# Designing a minibinder for an oyster deacylase domain protein

The target is PrdX deacylase domain-containing protein 1 from the oyster Crassostrea gigas, possibly a single domain of it. Its site is a largely helical surface with leucines and methionines, bordered by a strand and loops.

Target sequence: NFYAVGLLRMLTALEITMETVRYREKSEREDDLPTTYCKNLFLKDRKGSFYLVIYKEDSILDLKLLKKQVKAYRNFTFASHAELKTIMKVNCVTPFSLVYLSTAKVQIVIAKSLLQETSINFHPLDGRFTTRISFDDLELFLKSLGRYRDVQFVDI

Starting binder, 73 residues: SEEEREFRRLAKFVLNRFIAILDRYEKGKEEKERIKSSIRDLIANLGYYTMKEIYLKAEKLAMQIQKFIKKNN

Computed backbone of the complex, before any changes:
Amino acid sequence: NFYAVGLLRMLTALEITMETVRYREKSEREDDLPTTYCKNLFLKDRKGSFYLVIYKEDSILDLKLLKKQVKAYRNFTFASHAELKTIMKVNCVTPFSLVYLSTAKVQIVIAKSLLQETSINFHPLDGRFTTRISFDDLELFLKSLGRYRDVQFVDI
Amino acid sequence: SEEEREFRRLAKFVLNRFIAILDRYEKGKEEKERIKSSIRDLIANLGYYTMKEIYLKAEKLAMQIQKFIKKNN
């Protein structure tokens, strides 16, 4: 949907603008709420395929197990800063970049443990900035892009 | 239609995120509250507008927010 993608691009552009201006947000996690924090990684395999991996912050990521489940070629490396800027158009890894056509071949990988959480939070912007969304919000975002059906759910 | 219902839910999500972005700023209180009021008016009236109209109104708001962010650094 042209208009749906457009709305998400507007939001992503504002998130990028906020990061560029650089805000000092008093970083307060709501310690009273049961929440799960996520990490986002931008990886490539030795054949040059790119992967956006979303998983629980507390998990120890087993890259050997991950590469088997997504059938990555040989081993993962982290995508370079130049690749992040060119493909994802950001300074820090965020799923919001998936609105861009440059990400069309990026494989989306989500840890299955996130499906069972009633509420999650993740850091779509790097460092001390926090953006709270639910897994339902992430799901709505991906469905609106027509990319939810392409998600690979993994046991990591 | 189902598409229109999903779009309006997405629009509400995006517009609420616009508000959340503005709320991270302490400066520019008067301008911030004026923009937030416009966002809330759009949210309340999503059912009266077509998808194109919602998109165009959201685009105008996004431009206002971008200028606000740069001004109130």
């Amino acid at each position: 949907n042209f208009y749906a993608v457009g709305l998400l691009r507007m939001l992503t552009a504002l998130e990028i603008t906020m990061e560029t201006v650089r805000y000092r947000e008093k970083s307060e996690r709501e310690d009273d709420l049961p929440t799960t924090y996520c990490k986002n990684l931008f990886l490539k395999d030795r054949k040059g395929s790119f992967y956006l991996v979303i998983y629980k912050e507390d998990s120890i990521l087993d890259l050997k197990l991950l590469k088997k489940q997504v059938k990555a070629y040989r081993n993962f490396t982290f995508a370079s800063h130049a690749e992040l800027k060119t493909i994802m158009k950001v300074n820090c890894v965020t799923p919001f970049s998936l609105v861009y056509l440059s990400t069309a071949k990026v494989q989306i990988v989500i840890a299955k443990s996130l499906l069972q959480e009633t509420s999650i939070n993740f850091h779509p912007l790097d460092g001390r900035f926090t953006t709270r969304i639910s897994f339902d919000d992430l799901e709505l975002f991906l469905k609106s892009l027509g990319r939810y059906r392409d998600v690979q759910f993994v046991d990591i | 239609s189902e598409e229109e219902r999903e779009f309006r839910r997405l629009a509400k999500f995006v517009l609420n995120r616009f508000i959340a972005i503005l709320d991270r700023y302490e400066k520019g209180k008067e301008e911030k509250e004026r923009i937030k009021s416009s966002i809330r008016d759009l949210i309340a009236n999503l059912g009266y507008y077509t998808m194109k109209e919602i998109y165009l109104k959201a685009e105008k708001l996004a431009m206002q927010i971008q200028k606000f962010i740069k001004k109130n650094n």

The binder meets the site mainly through its first and third helices. All structures and outcomes are computed rather than measured, with each effect judged by comparing predicted interfaces. Every variant makes replacements in the reference, the best binder so far.

## 1. Leu10 to Val

Q: What does Leu10 to Val do to predicted affinity?

A: It leaves it about the same. In the first helix, valine keeps leucine's contacts with target Ala4 and Ser144 but loses target Leu8 and Leu140. The shorter side chain seems tolerated, though the reference keeps leucine.

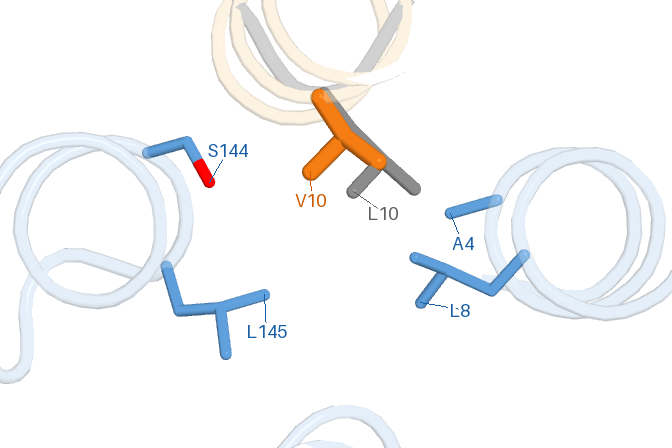
Leu10 (gray) to Val (orange), with target Ala4, Leu8, Ser144 and Leu145 in blue. These views use one predicted model apiece and draw its polar contacts as dashes; the text goes by what most predictions agree on, which may be fewer bonds.

## 2. Phe7 to Tyr, Ala11 to Leu, Ala62 to Gly

Q: Following these replacements, how does the variant compare with the reference?

A: It is predicted to bind worse and cannot be placed reliably. In the reference, Phe7 covers target Tyr3, Ala4 and Leu7, Ala11 grazes target Leu7, and Ala62 meets target Met10. Crowding along the first helix or a loosened third helix could contribute, but the effects cannot be separated.

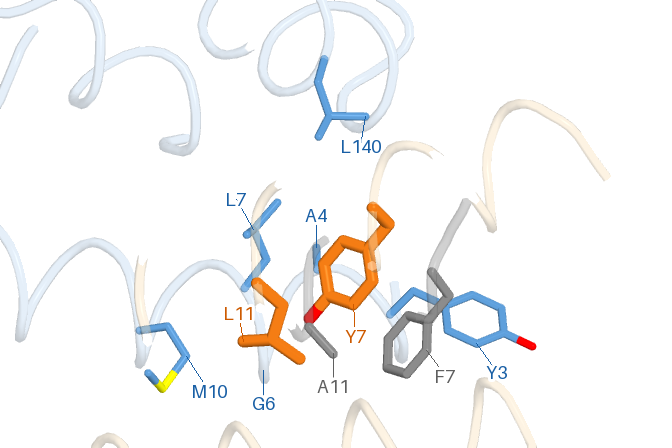
Phe7 to Tyr and Ala11 to Leu, with target Tyr3, Ala4, Leu7 and Met10.

## 3. Ile65 to Glu

Q: True or false: Ile65 to Glu is predicted to favor binding.

A: False; it is predicted to disfavor binding. Ile65, in the third helix, rests against target Leu14, while the variant has no dependable pose. Burying a charge against leucine is probably costly.

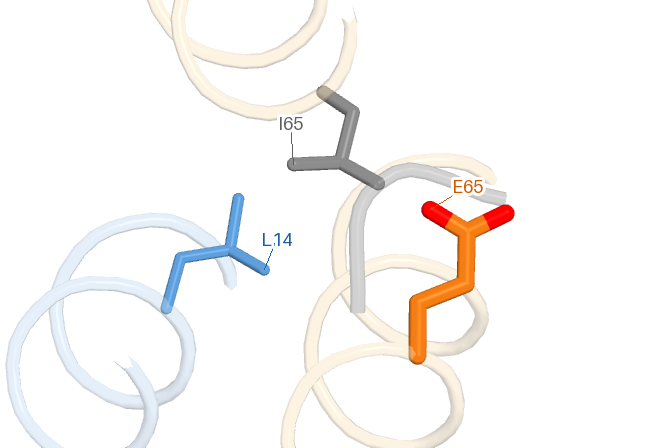
Ile65 to Glu, overlaid on the earlier pose, with target Leu14.

## 4. Tyr25 to Ala

Q: What does Tyr25 to Ala do to computed affinity?

A: It changes little, so tyrosine stays. This loop position loses its contact with target Tyr23. Meanwhile, binder Ile21 reaches target Glu15, and binder Arg24 forms a salt bridge with target Glu19 but approaches the like-charged target Arg22. These changes may balance.

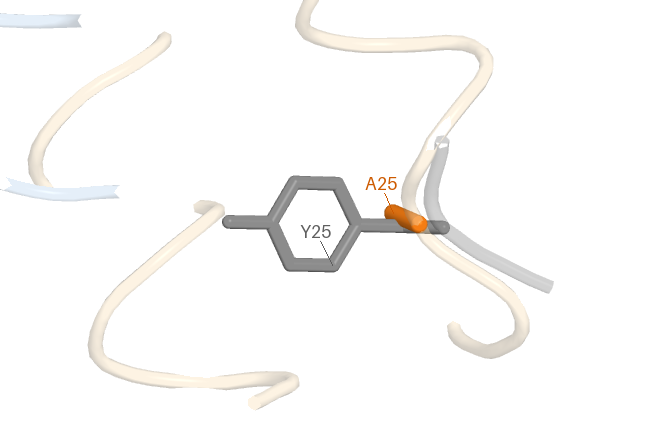
Tyr25 to Ala, with no target residue near enough to draw.

## 5. Tyr25 to Trp

Q: Following Tyr25 to Trp, how does the variant compare?

A: It is expected to bind worse. Tyrosine lies against target Tyr23, but with tryptophan the binder's placement is uncertain. Since alanine is tolerated, excess bulk is a likelier cause than a lost contact.

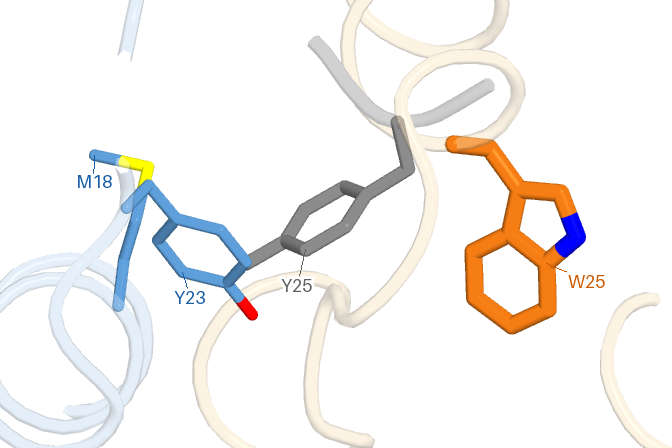
Tyr25 to Trp, overlaid on the earlier pose, with target Met18 and Tyr23.

## 6. Arg17 to Phe, Ile21 to Tyr, Met51 to Leu

Q: True or false: these replacements favor modelled binding.

A: False; modelled binding is about unchanged, and none is kept. Phe17 trades arginine's hydrogen bond to the target Arg132 backbone for packing against target Leu140 and Phe141. Tyr21 adds a hydrogen bond to the target Leu14 backbone, while Leu51 nearly loses target Tyr3. The binder shifts, and gains may offset losses.

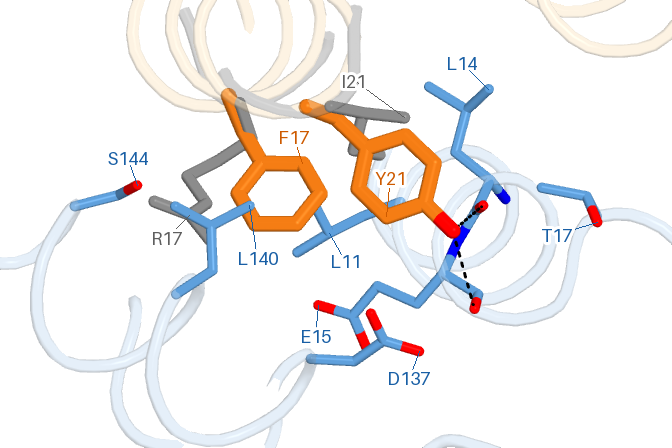
Arg17 to Phe and Ile21 to Tyr, with target Leu11, Leu14, Glu15 and Leu140.

## 7. Tyr49 to Leu

Q: What does Tyr49 to Leu do to predicted affinity?

A: It leaves it essentially unchanged. Neither side chain at this loop position steadily touches the target, and tyrosine stays.

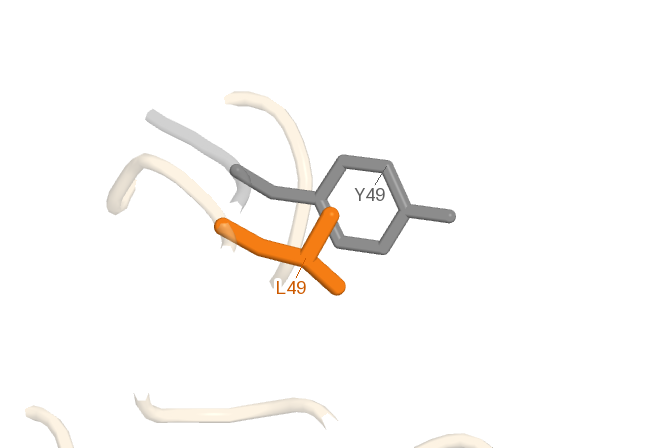
Tyr49 to Leu, with no target residue near enough to draw.

## 8. Glu6 to Met

Q: Following Glu6 to Met, how does the variant compare?

A: It is predicted to bind far better and becomes the reference. Glutamate, early in the first helix, makes no lasting contact, whereas methionine reaches target Leu145, plausibly extending the hydrophobic interface. Binder Arg9 also gains a hydrogen bond to the target Ser144 backbone, and binder Phe13 meets target Leu140.

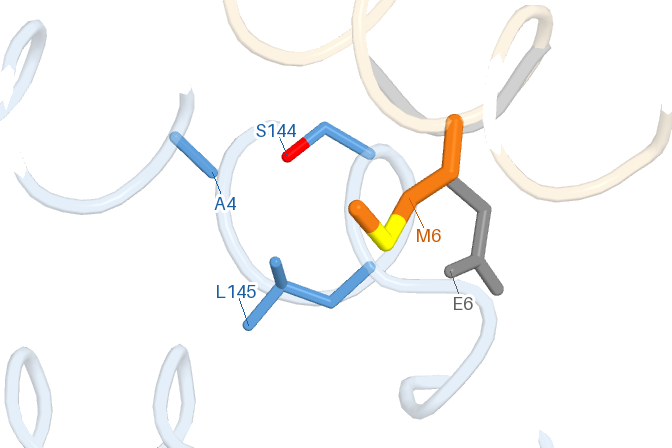
Glu6 to Met, with target Ala4, Ser144 and Leu145.

## 9. Gln66 to Leu

Q: True or false: Gln66 to Leu is expected to favor binding.

A: False; it is expected to disfavor binding. In the third helix, glutamine hydrogen-bonds to target Thr17. Leucine touches target Leu14 and Thr17 but cannot supply that bond, and binder Arg9 loses its bond to target Ser144. These losses may outweigh the added packing.

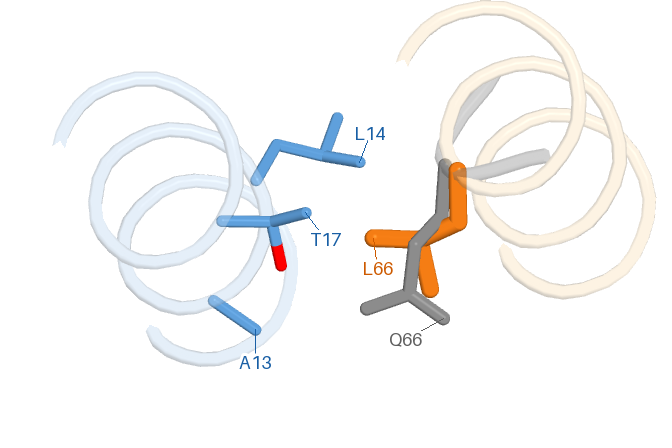
Gln66 to Leu, with target Ala13, Leu14 and Thr17.

## 10. Asn73 to Phe

Q: What does Asn73 to Phe do to computed affinity?

A: It lowers it. At the binder's end, both side chains touch target Val21, so the ring finds no new partner. Binder Arg9 again loses its bond to target Ser144, though the link to this distant replacement is unclear.

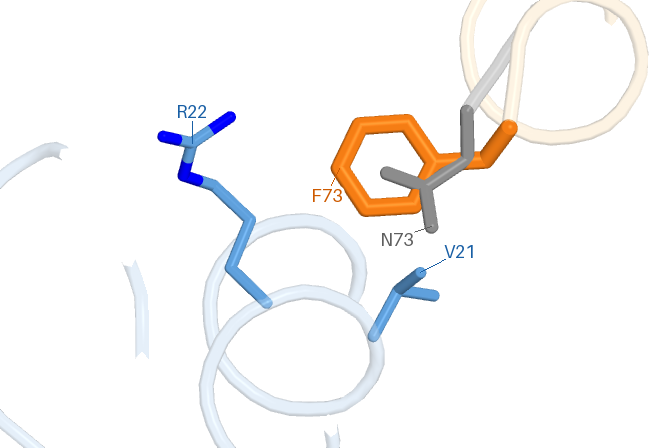
Asn73 to Phe, with target Val21 and Arg22.

## 11. Phe7 to Ile, Arg17 to Met, Lys70 to Asn

Q: Following these replacements, how does the variant compare?

A: It is modelled to bind worse. Ile7 keeps target Tyr3 but loses target Ala4 and Leu7. Met17 preserves arginine's packing without its salt bridge to target Asp137, and Asn70 only brushes target Thr17, where lysine packs. Any of these losses could contribute.

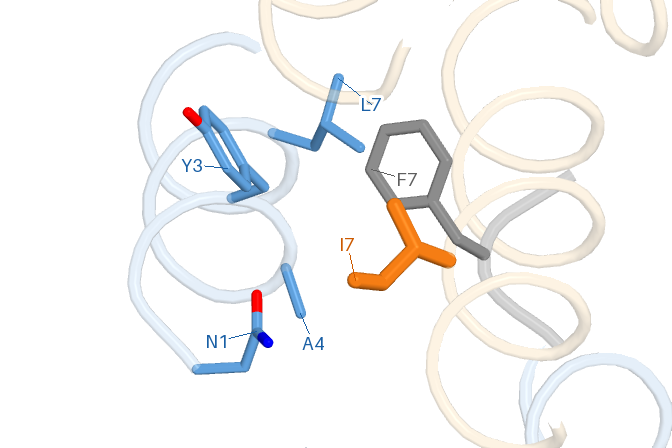
Phe7 to Ile, with target Asn1, Tyr3, Ala4 and Leu7.

## 12. Arg24 to Tyr, Tyr55 to Leu, Glu59 to Gln

Q: True or false: these replacements favor predicted binding.

A: True, and all three enter the reference. Ending the first helix, Tyr24 keeps target Met18 and adds target Phe129. It gives up arginine's salt bridge with target Asp31 but removes a positive charge near target Arg132. In the third helix, Leu55 adds target Leu7 to tyrosine's contacts, while Gln59 still meets target Met10. Better hydrophobic packing may explain the gain, but no replacement can be credited alone.

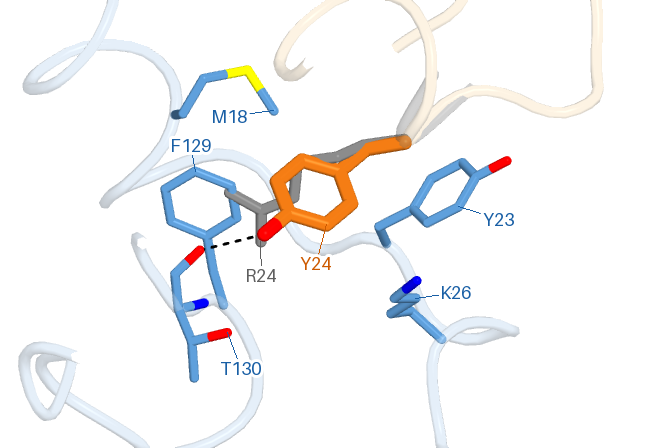
Arg24 to Tyr, with target Met18, Tyr23, Lys26, Phe129 and Thr130.

## 13. Gln66 to Asp

Q: What does Gln66 to Asp do to predicted affinity?

A: It lowers it sharply. Glutamine now lies against target Leu14, while aspartate scarcely reaches target Leu14 or Thr17. A short, charged side chain probably suits this nonpolar neighbor poorly.

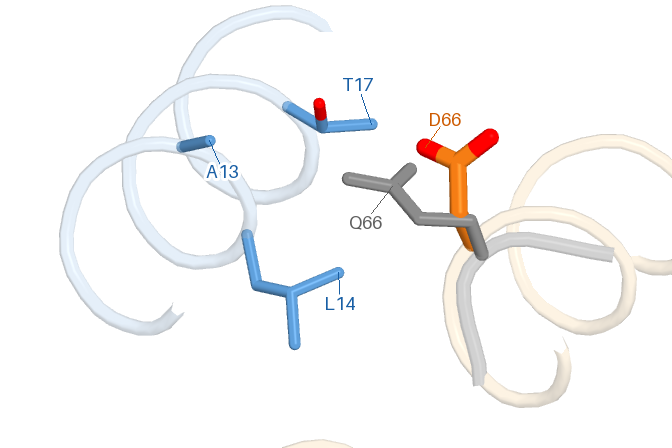
Gln66 to Asp, with target Ala13, Leu14 and Thr17.

## 14. Gln66 to Leu

Q: Following Gln66 to Leu in the current reference, how does the variant compare?

A: It is predicted to bind better and becomes the reference. Both side chains touch target Leu14, and binder Arg17 gains a hydrogen bond to the target Arg132 backbone. Unlike in variant 9, glutamine has no bond to target Thr17 to surrender, which may explain why leucine now helps.

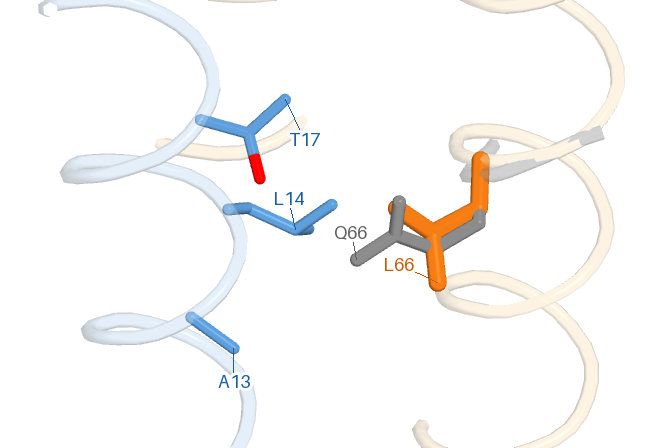
Gln66 to Leu, with target Ala13, Leu14 and Thr17.

## 15. Asn73 to Gln

Q: True or false: Asn73 to Gln favors computed binding.

A: False; computed binding weakens. The longer amide leaves target Val21 and only grazes target Arg24. Since phenylalanine keeps that valine contact and also fares worse, contacts do not fully explain the preference for asparagine.

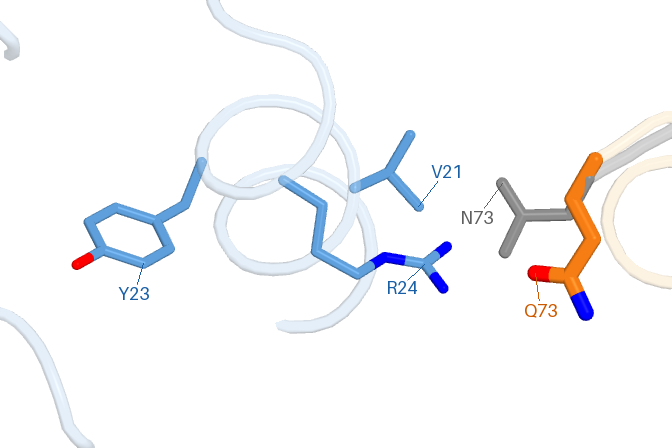
Asn73 to Gln, with target Val21, Tyr23 and Arg24.

## 16. Ala11 to Ser

Q: What does Ala11 to Ser do to modelled affinity?

A: It lowers it. Both residues just skim target Leu7, where a hydroxyl may be poorly accommodated. Binder Arg17 also loses its bond to target Arg132, and binder Asn73 leaves target Val21.

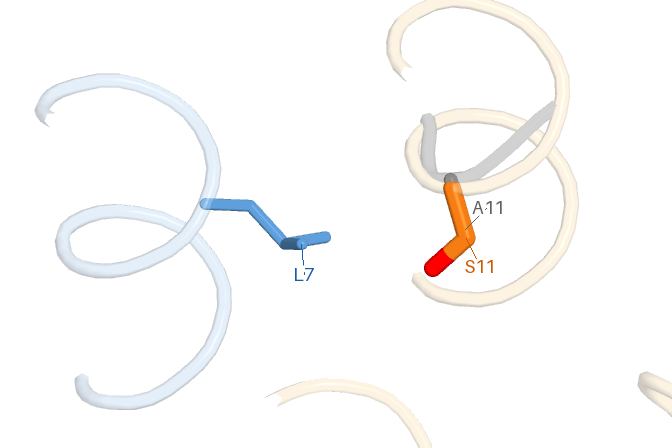
Ala11 to Ser, with target Leu7.

## 17. Arg9 to His

Q: Following Arg9 to His, how does the variant compare?

A: It is predicted to bind far worse, with no reliable pose. Arginine reaches from the first helix to target Leu140. Histidine may lack that reach, but this contact alone hardly explains so large a drop.

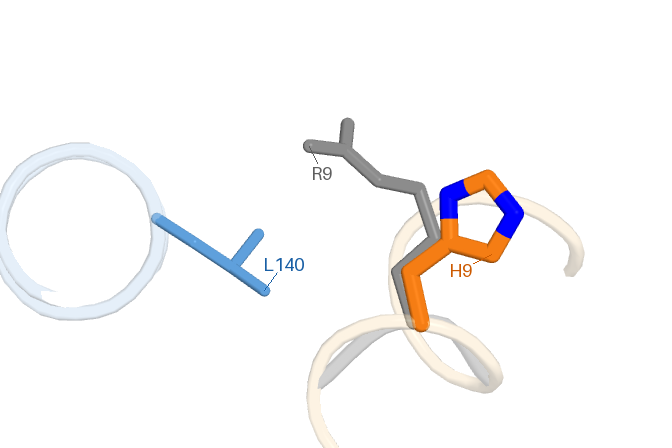
Arg9 to His, overlaid on the earlier pose, with target Leu140.

## What this target wants

The best design is variant 14, predicted to bind far better than the start, with a confidently modelled interface. It carries Glu6 to Met, Arg24 to Tyr, Tyr55 to Leu, Glu59 to Gln and Gln66 to Leu.

Final binder: SEEERMFRRLAKFVLNRFIAILDYYEKGKEEKERIKSSIRDLIANLGYYTMKEILLKAQKLAMQILKFIKKNN

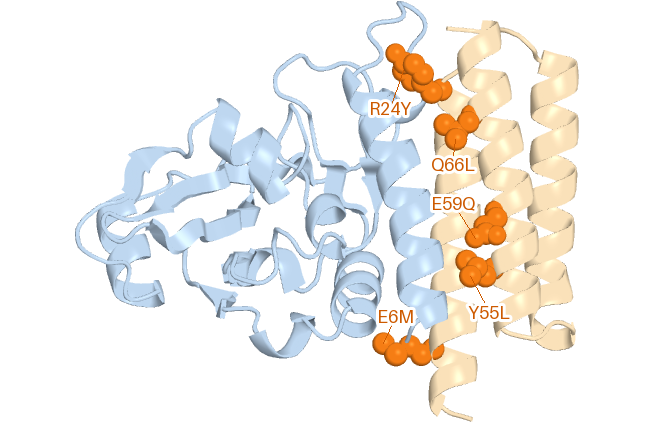
The final complex, with the target pale blue, the binder pale orange and replaced side chains as orange spheres.

The predictions favor hydrophobic coverage of the target helix from Tyr3 to Met18. Binder Phe7, Leu10, Phe13, Val14, Phe18 and Ile21 supply it from the first helix, and Leu55, Ile65, Leu66 and Ile69 from the third. At one edge, binder Met6 gives the clearest single gain and finishes against target Leu140 and Lys143. At the other, binder Tyr24, tested only in combination, covers target Met18 and Phe129. Binder Arg17 adds polar links to target Glu15 and the target Arg132 backbone.

On the binder, the predictions also favor keeping Arg9, a small nonpolar Ala11 and Asn73, and avoiding acidic side chains at positions 65 and 66 or tryptophan at 25. Leucine at 66 is favored only in the later reference, so a replacement is worth retesting once its surroundings change.